# Nanobody substitutions against the transcription factor Pcc1

Target, Pcc1 from Euphyllophyta: MSPSHSLELKVEYPSEAMAEVVRAALAVDDELQPDKVKRDMYVEGNILSINFKANEARYLRASFSAFMDVLVLATRTIEEFGPAYKLAAV

Starting nanobody binder (numbered sequentially, not by an antibody scheme): QVQLVESGGGSVQAGGSLRLSCAASGTISSFGYVGWFRQAPGKEREGVAALYRSIGASYYADSVKGRFTVSLDNAKNTVYLQMNSLKPEDTALYYCAATRDDDIDPFDEDDYDYWGQGTQVTVSA

All structures and binding outcomes below are computed predictions, and none has been measured.

## Ala57→Gly, Tyr59→His, Ile104→Arg, Asp108→Ser

The starting design is the first baseline. Its CDR2 residue Tyr59 packs on target Leu9, Phe64 and Met68, while Ala57, Ile104 and Asp108 only graze the target. Given these substitutions, the variant is expected to fall far short of the baseline in binding. It has no reliable pose. A more polar ring may suit that hydrophobic patch poorly, but His59 is not tested alone.

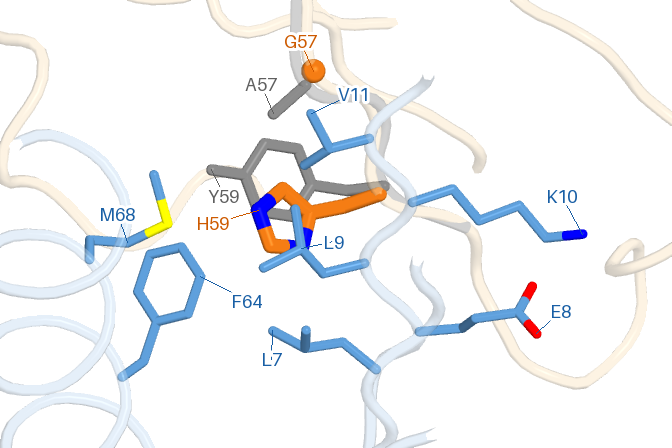
Tyr59→His and Ala57→Gly, laid onto the baseline's pose near target Leu9, Phe64 and Met68, with old side chains gray, new ones orange and target residues blue. Throughout, dashed lines are the polar contacts of just the one model drawn; only those that persist from model to model count as bonds in the text.

## Ile55→Met

In CDR2, Ile55 rests on target helix residues Leu71 and Thr75. Methionine here is likely to be strongly detrimental to binding. No dependable pose emerges, so contacts cannot explain the loss.

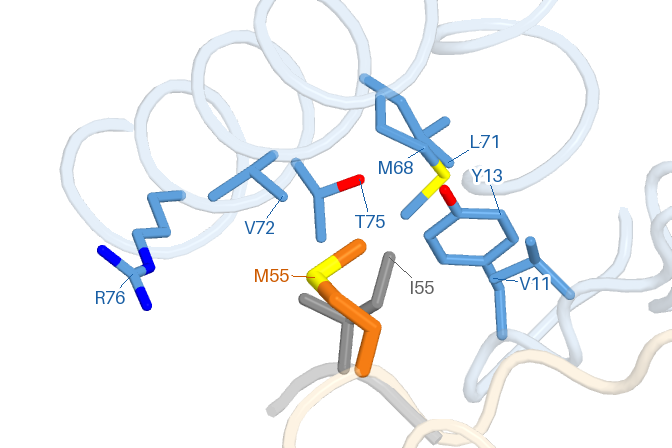
Ile55→Met beside target Leu71, Val72 and Thr75.

## Ser58→Tyr

Ser58 forms a backbone hydrogen bond with Lys10 on a target strand. Carrying tyrosine, the binder is predicted to be impaired relative to the baseline. Its placement is uncertain, leaving the cause open.

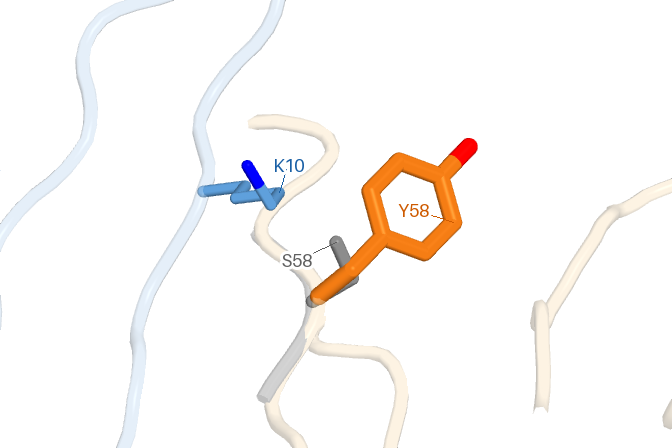
Ser58→Tyr beside target Lys10.

## Arg53→Pro, Ile55→Met, Gly56→His, Ser58→Tyr

The previous two substitutions return with changes at Arg53, which has no stable target contact, and Gly56, which brushes target Lys10. The predicted advantage goes to the variant by a wide margin, and it becomes the baseline.

His56 packs on target Glu12 and bonds to it backbone to backbone. Tyr58 keeps its backbone bond and adds packing on target Lys10, while Met55 lies on target Val72 and Thr75. Extended strand pairing, perhaps steadied by proline, may explain why two individually harmful substitutions are now accommodated.

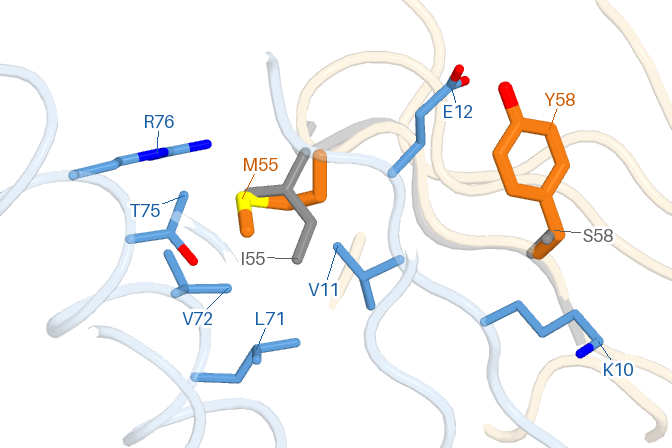
Ile55→Met and Ser58→Tyr with target Lys10, Glu12, Val72 and Thr75.

## Ala57→Tyr, Tyr59→Val

Ala57 lightly touches target Leu9, Lys10 and Val11, and Tyr59 packs on target Leu9 and Phe64. Compared with the baseline, the variant shows a large predicted loss of affinity.

Tyr57 reaches target Leu9, Val11, Met68, Leu71 and Val72, and Val59 shifts to target Leu7. However, binder Tyr52, Met55 and His56 all lose packing, suggesting that the relocated bulk displaces the loop.

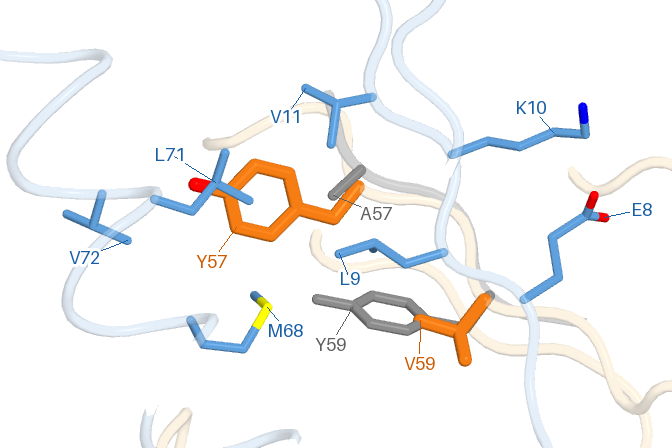
Ala57→Tyr and Tyr59→Val among target Leu9, Val11, Met68 and Leu71.

## Tyr58→Phe, Pro106→Ile

Tyr58 bonds to and packs on target Lys10, and Pro106 in CDR3 sits against target Phe64. Predicted affinity after these substitutions is reduced. Ile106 still meets Phe64, and Phe58 keeps the backbone bond but loses the packing. Either that loss or a looser CDR3 could be responsible.

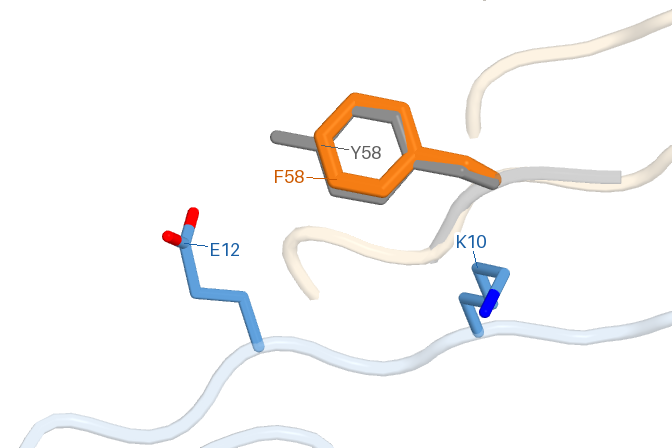
Tyr58→Phe near target Lys10 and Glu12.

## Tyr33→Leu, Tyr52→Val, His56→Tyr, Pro106→Leu

Tyr33 in CDR1 skims target Phe64 and Met68, while Tyr52, His56 and Pro106 pack on target Met68, Glu12 and Phe64, respectively. The variant is expected to bind far more weakly than the baseline. It cannot be placed reliably, possibly because several supporting residues change together.

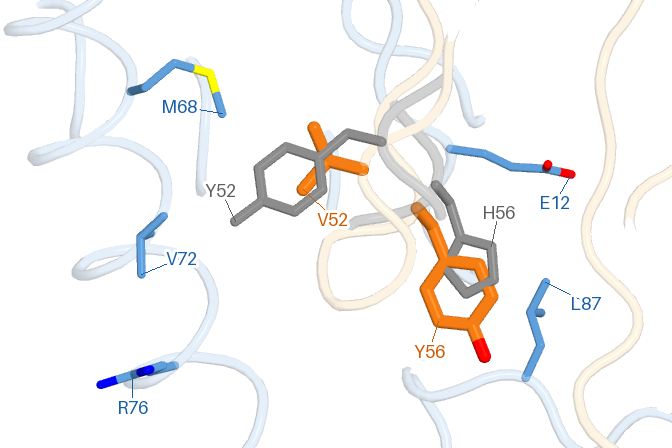
His56→Tyr and Tyr52→Val near target Glu12 and Met68.

## Asp111→Glu

Asp111 in CDR3 forms a salt bridge with target Arg61. This substitution is likely to be about neutral for binding, and the baseline stays. Glu111 keeps the charge but hardly reaches Arg61, suggesting that the bridge contributes little.

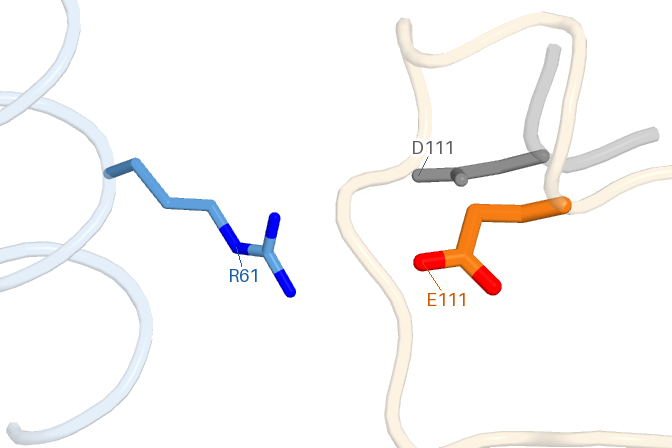
Asp111→Glu beside target Arg61.

## Tyr52→Gln, Ile104→Trp

Tyr52 packs on target Met68, and Ile104 has only slight contact with target Phe64. Carrying both substitutions, the binder is impaired in predicted binding.

Gln52 makes little contact with Met68, and Trp104 still only grazes Phe64. Binder Asp105 also loses its packing on target Arg61. These losses plausibly outweigh new strand contacts by binder Tyr60.

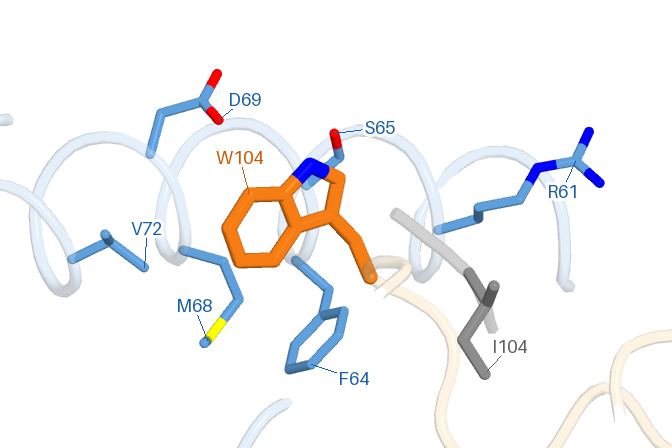
Ile104→Trp near target Arg61, Phe64 and Met68.

## Tyr33→Trp, Pro53→Thr, Met55→Ile, Tyr58→Ser

Tyr33 is marginal to the interface and Pro53 has no steady contact. Met55 lies on target Val72 and Thr75, and Tyr58 on target Lys10. The predicted advantage rests heavily with the baseline.

Trp33 packs on target Phe64 and Met68, Ile55 adds target Leu71, and Ser58 hydrogen-bonds to the Lys10 backbone without packing. Binder His56, though unchanged, loses both its bond and its packing with target Glu12. Extra helix contact apparently cannot replace that strand pairing.

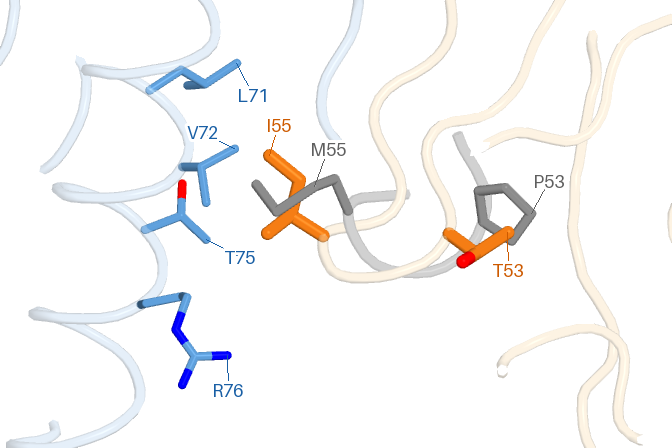
Met55→Ile and Pro53→Thr with target Leu71, Val72 and Thr75.

## Tyr58→Ile, Phe107→Leu

Tyr58 lies along target Lys10, while Phe107 in CDR3 now only brushes target Leu7. Against the baseline, the variant shows a large loss of computed affinity. Without a trustworthy pose, contacts offer no explanation, though Tyr58 had the larger interface role.

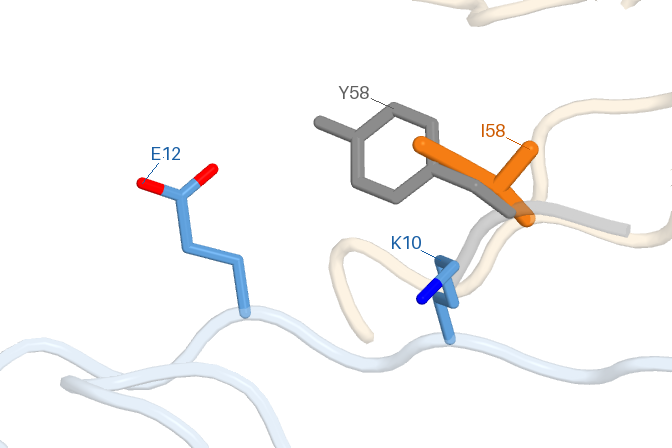
Tyr58→Ile near target Lys10 and Glu12.

## Tyr33→His, Tyr52→Trp, Met55→Ile, Tyr58→Thr

Tyr33 skims the target helix that Tyr52 and Met55 pack on, and Tyr58 engages target Lys10. Modelled affinity after these substitutions is reduced.

His33 has no steady contact, and Trp52 spans target Met68 and Val72. Ile55 retains only glancing contacts, and Thr58 keeps just the backbone bond. Thinner packing at binder positions 55 and 58 is a plausible cause.

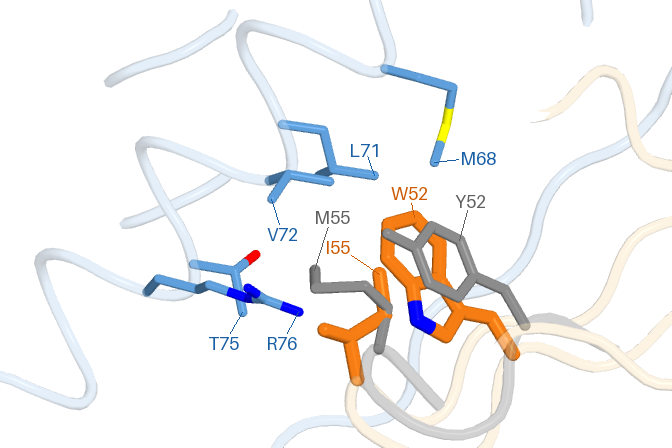
Met55→Ile and Tyr52→Trp with target Met68, Val72 and Thr75.

## Arg100→Tyr

Arg100 in CDR3 makes no lasting target contact. Given tyrosine, the variant is expected to roughly equal the baseline, which is retained. Tyr100 also stays clear of the target, probably explaining the tie.

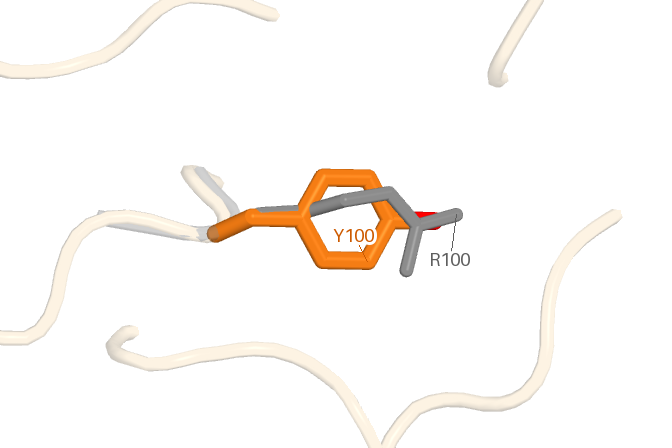
Arg100→Tyr, with no target residue close enough to draw.

## Phe107→Ser

Phe107 has only a glancing contact with target Leu7. Serine is likely to be about neutral for binding and is not carried forward. Ser107 makes no steady contact, and binder Tyr59 moves from target Leu9 and Phe64 to Leu7. The Phe107 ring appears dispensable.

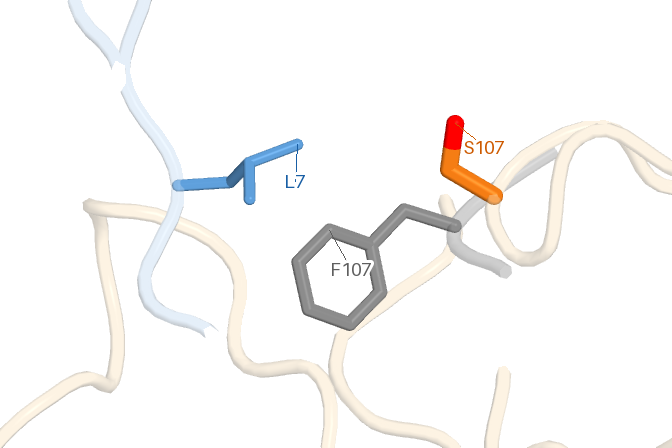
Phe107→Ser beside target Leu7.

## His56→Asp

His56 packs on target Glu12 and pairs with its backbone. Carrying aspartate, the binder is predicted to be severely impaired. The backbone bond survives, but the packing disappears. Asp56 also puts a negative charge beside Glu12, so repulsion probably adds to the loss.

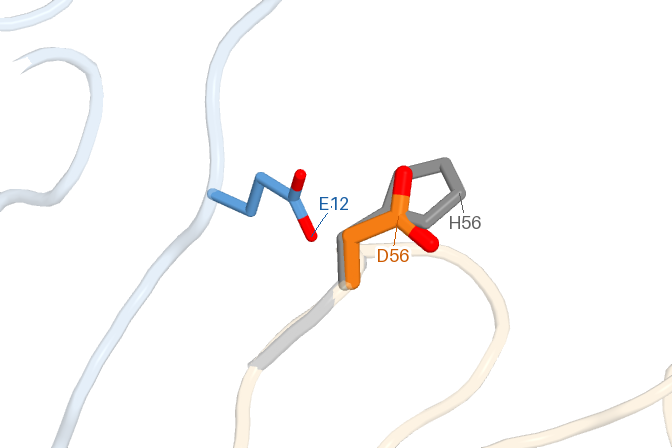
His56→Asp beside target Glu12.

## Tyr33→His

Tyr33, which grazes target Phe64 and Met68, now changes alone. The predicted advantage goes to the variant, which becomes the baseline. His33 has no steady target contact, so contacts do not explain the gain. The earlier loss with His33 probably arose from the accompanying substitutions.

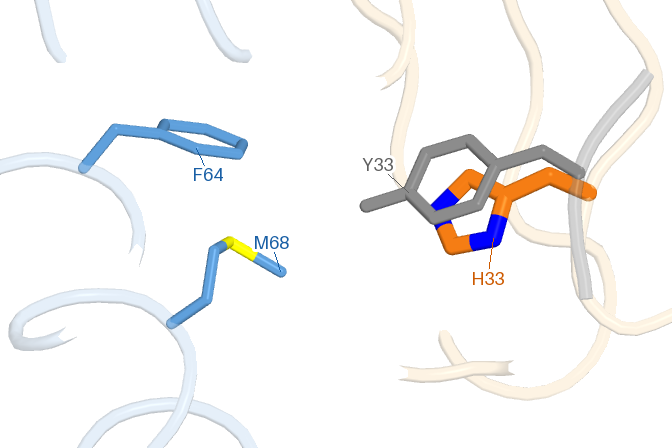
Tyr33→His near target Phe64 and Met68.

## Tyr59→Phe, Asp103→Lys

Tyr59 packs on target Leu7, Leu9 and Phe64, and Asp103 in CDR3 sits near the like-charged target Asp69. Compared with the baseline, the variant shows a predicted gain in affinity, and both substitutions are kept.

Phe59 packs on target Leu9, Phe64 and Met68. Lys103 forms a salt bridge with Asp69 and a hydrogen bond to target Ser65. A nonpolar ring on a hydrophobic patch and the replacement of repulsion by attraction could both help, but their effects are not separated.

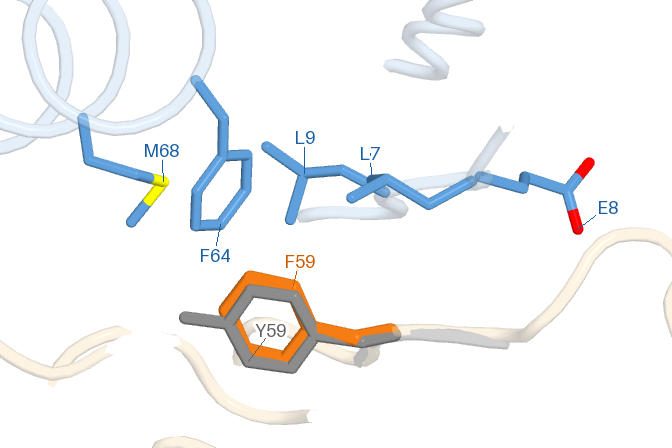
Tyr59→Phe among target Leu7, Leu9, Phe64 and Met68.

## Final design and target preferences

The best design carries Tyr33→His, Arg53→Pro, Ile55→Met, Gly56→His, Ser58→Tyr, Tyr59→Phe and Asp103→Lys. It is predicted to bind far better than the start, with a confidently modelled interface.

Final sequence: QVQLVESGGGSVQAGGSLRLSCAASGTISSFGHVGWFRQAPGKEREGVAALYPSMHAYFYADSVKGRFTVSLDNAKNTVYLQMNSLKPEDTALYYCAATRDDKIDPFDEDDYDYWGQGTQVTVSA

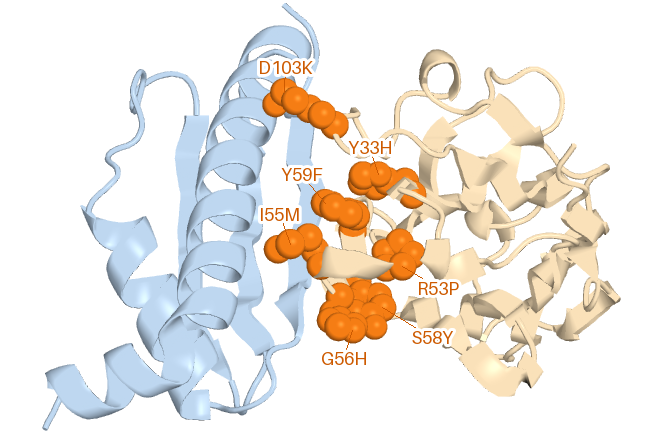
The final complex, with the target pale blue, the binder pale orange and side chains that differ from the start as orange spheres.

The predictions favor backbone pairing of binder positions 56, 58 and 60 with target Glu12, Lys10 and Glu8, reinforced by side-chain packing from His56 and Tyr58. Framework Asp62 and Lys65, never varied, hydrogen-bond to target Ser6 and Asn51.

On the hydrophobic face, they favor aromatic binder residues at 52 and 59, covering target Met68, Leu9 and Phe64, with Pro106 also on Phe64. Met55 suits target Leu71, Val72, Thr75 and Arg76, though it is favored only within the remodelled CDR2. Binder Ser54 bonds to Arg76, and a positive charge at binder position 103 complements target Asp69. Histidine is preferred to tyrosine at binder position 33, while 100, 107 and 111 tolerate the changes tried.

The predictions argue against an acidic residue facing target Glu12 and, less directly, against one near target Asp69, bulk at binder position 57, or added packing that costs the strand pairing.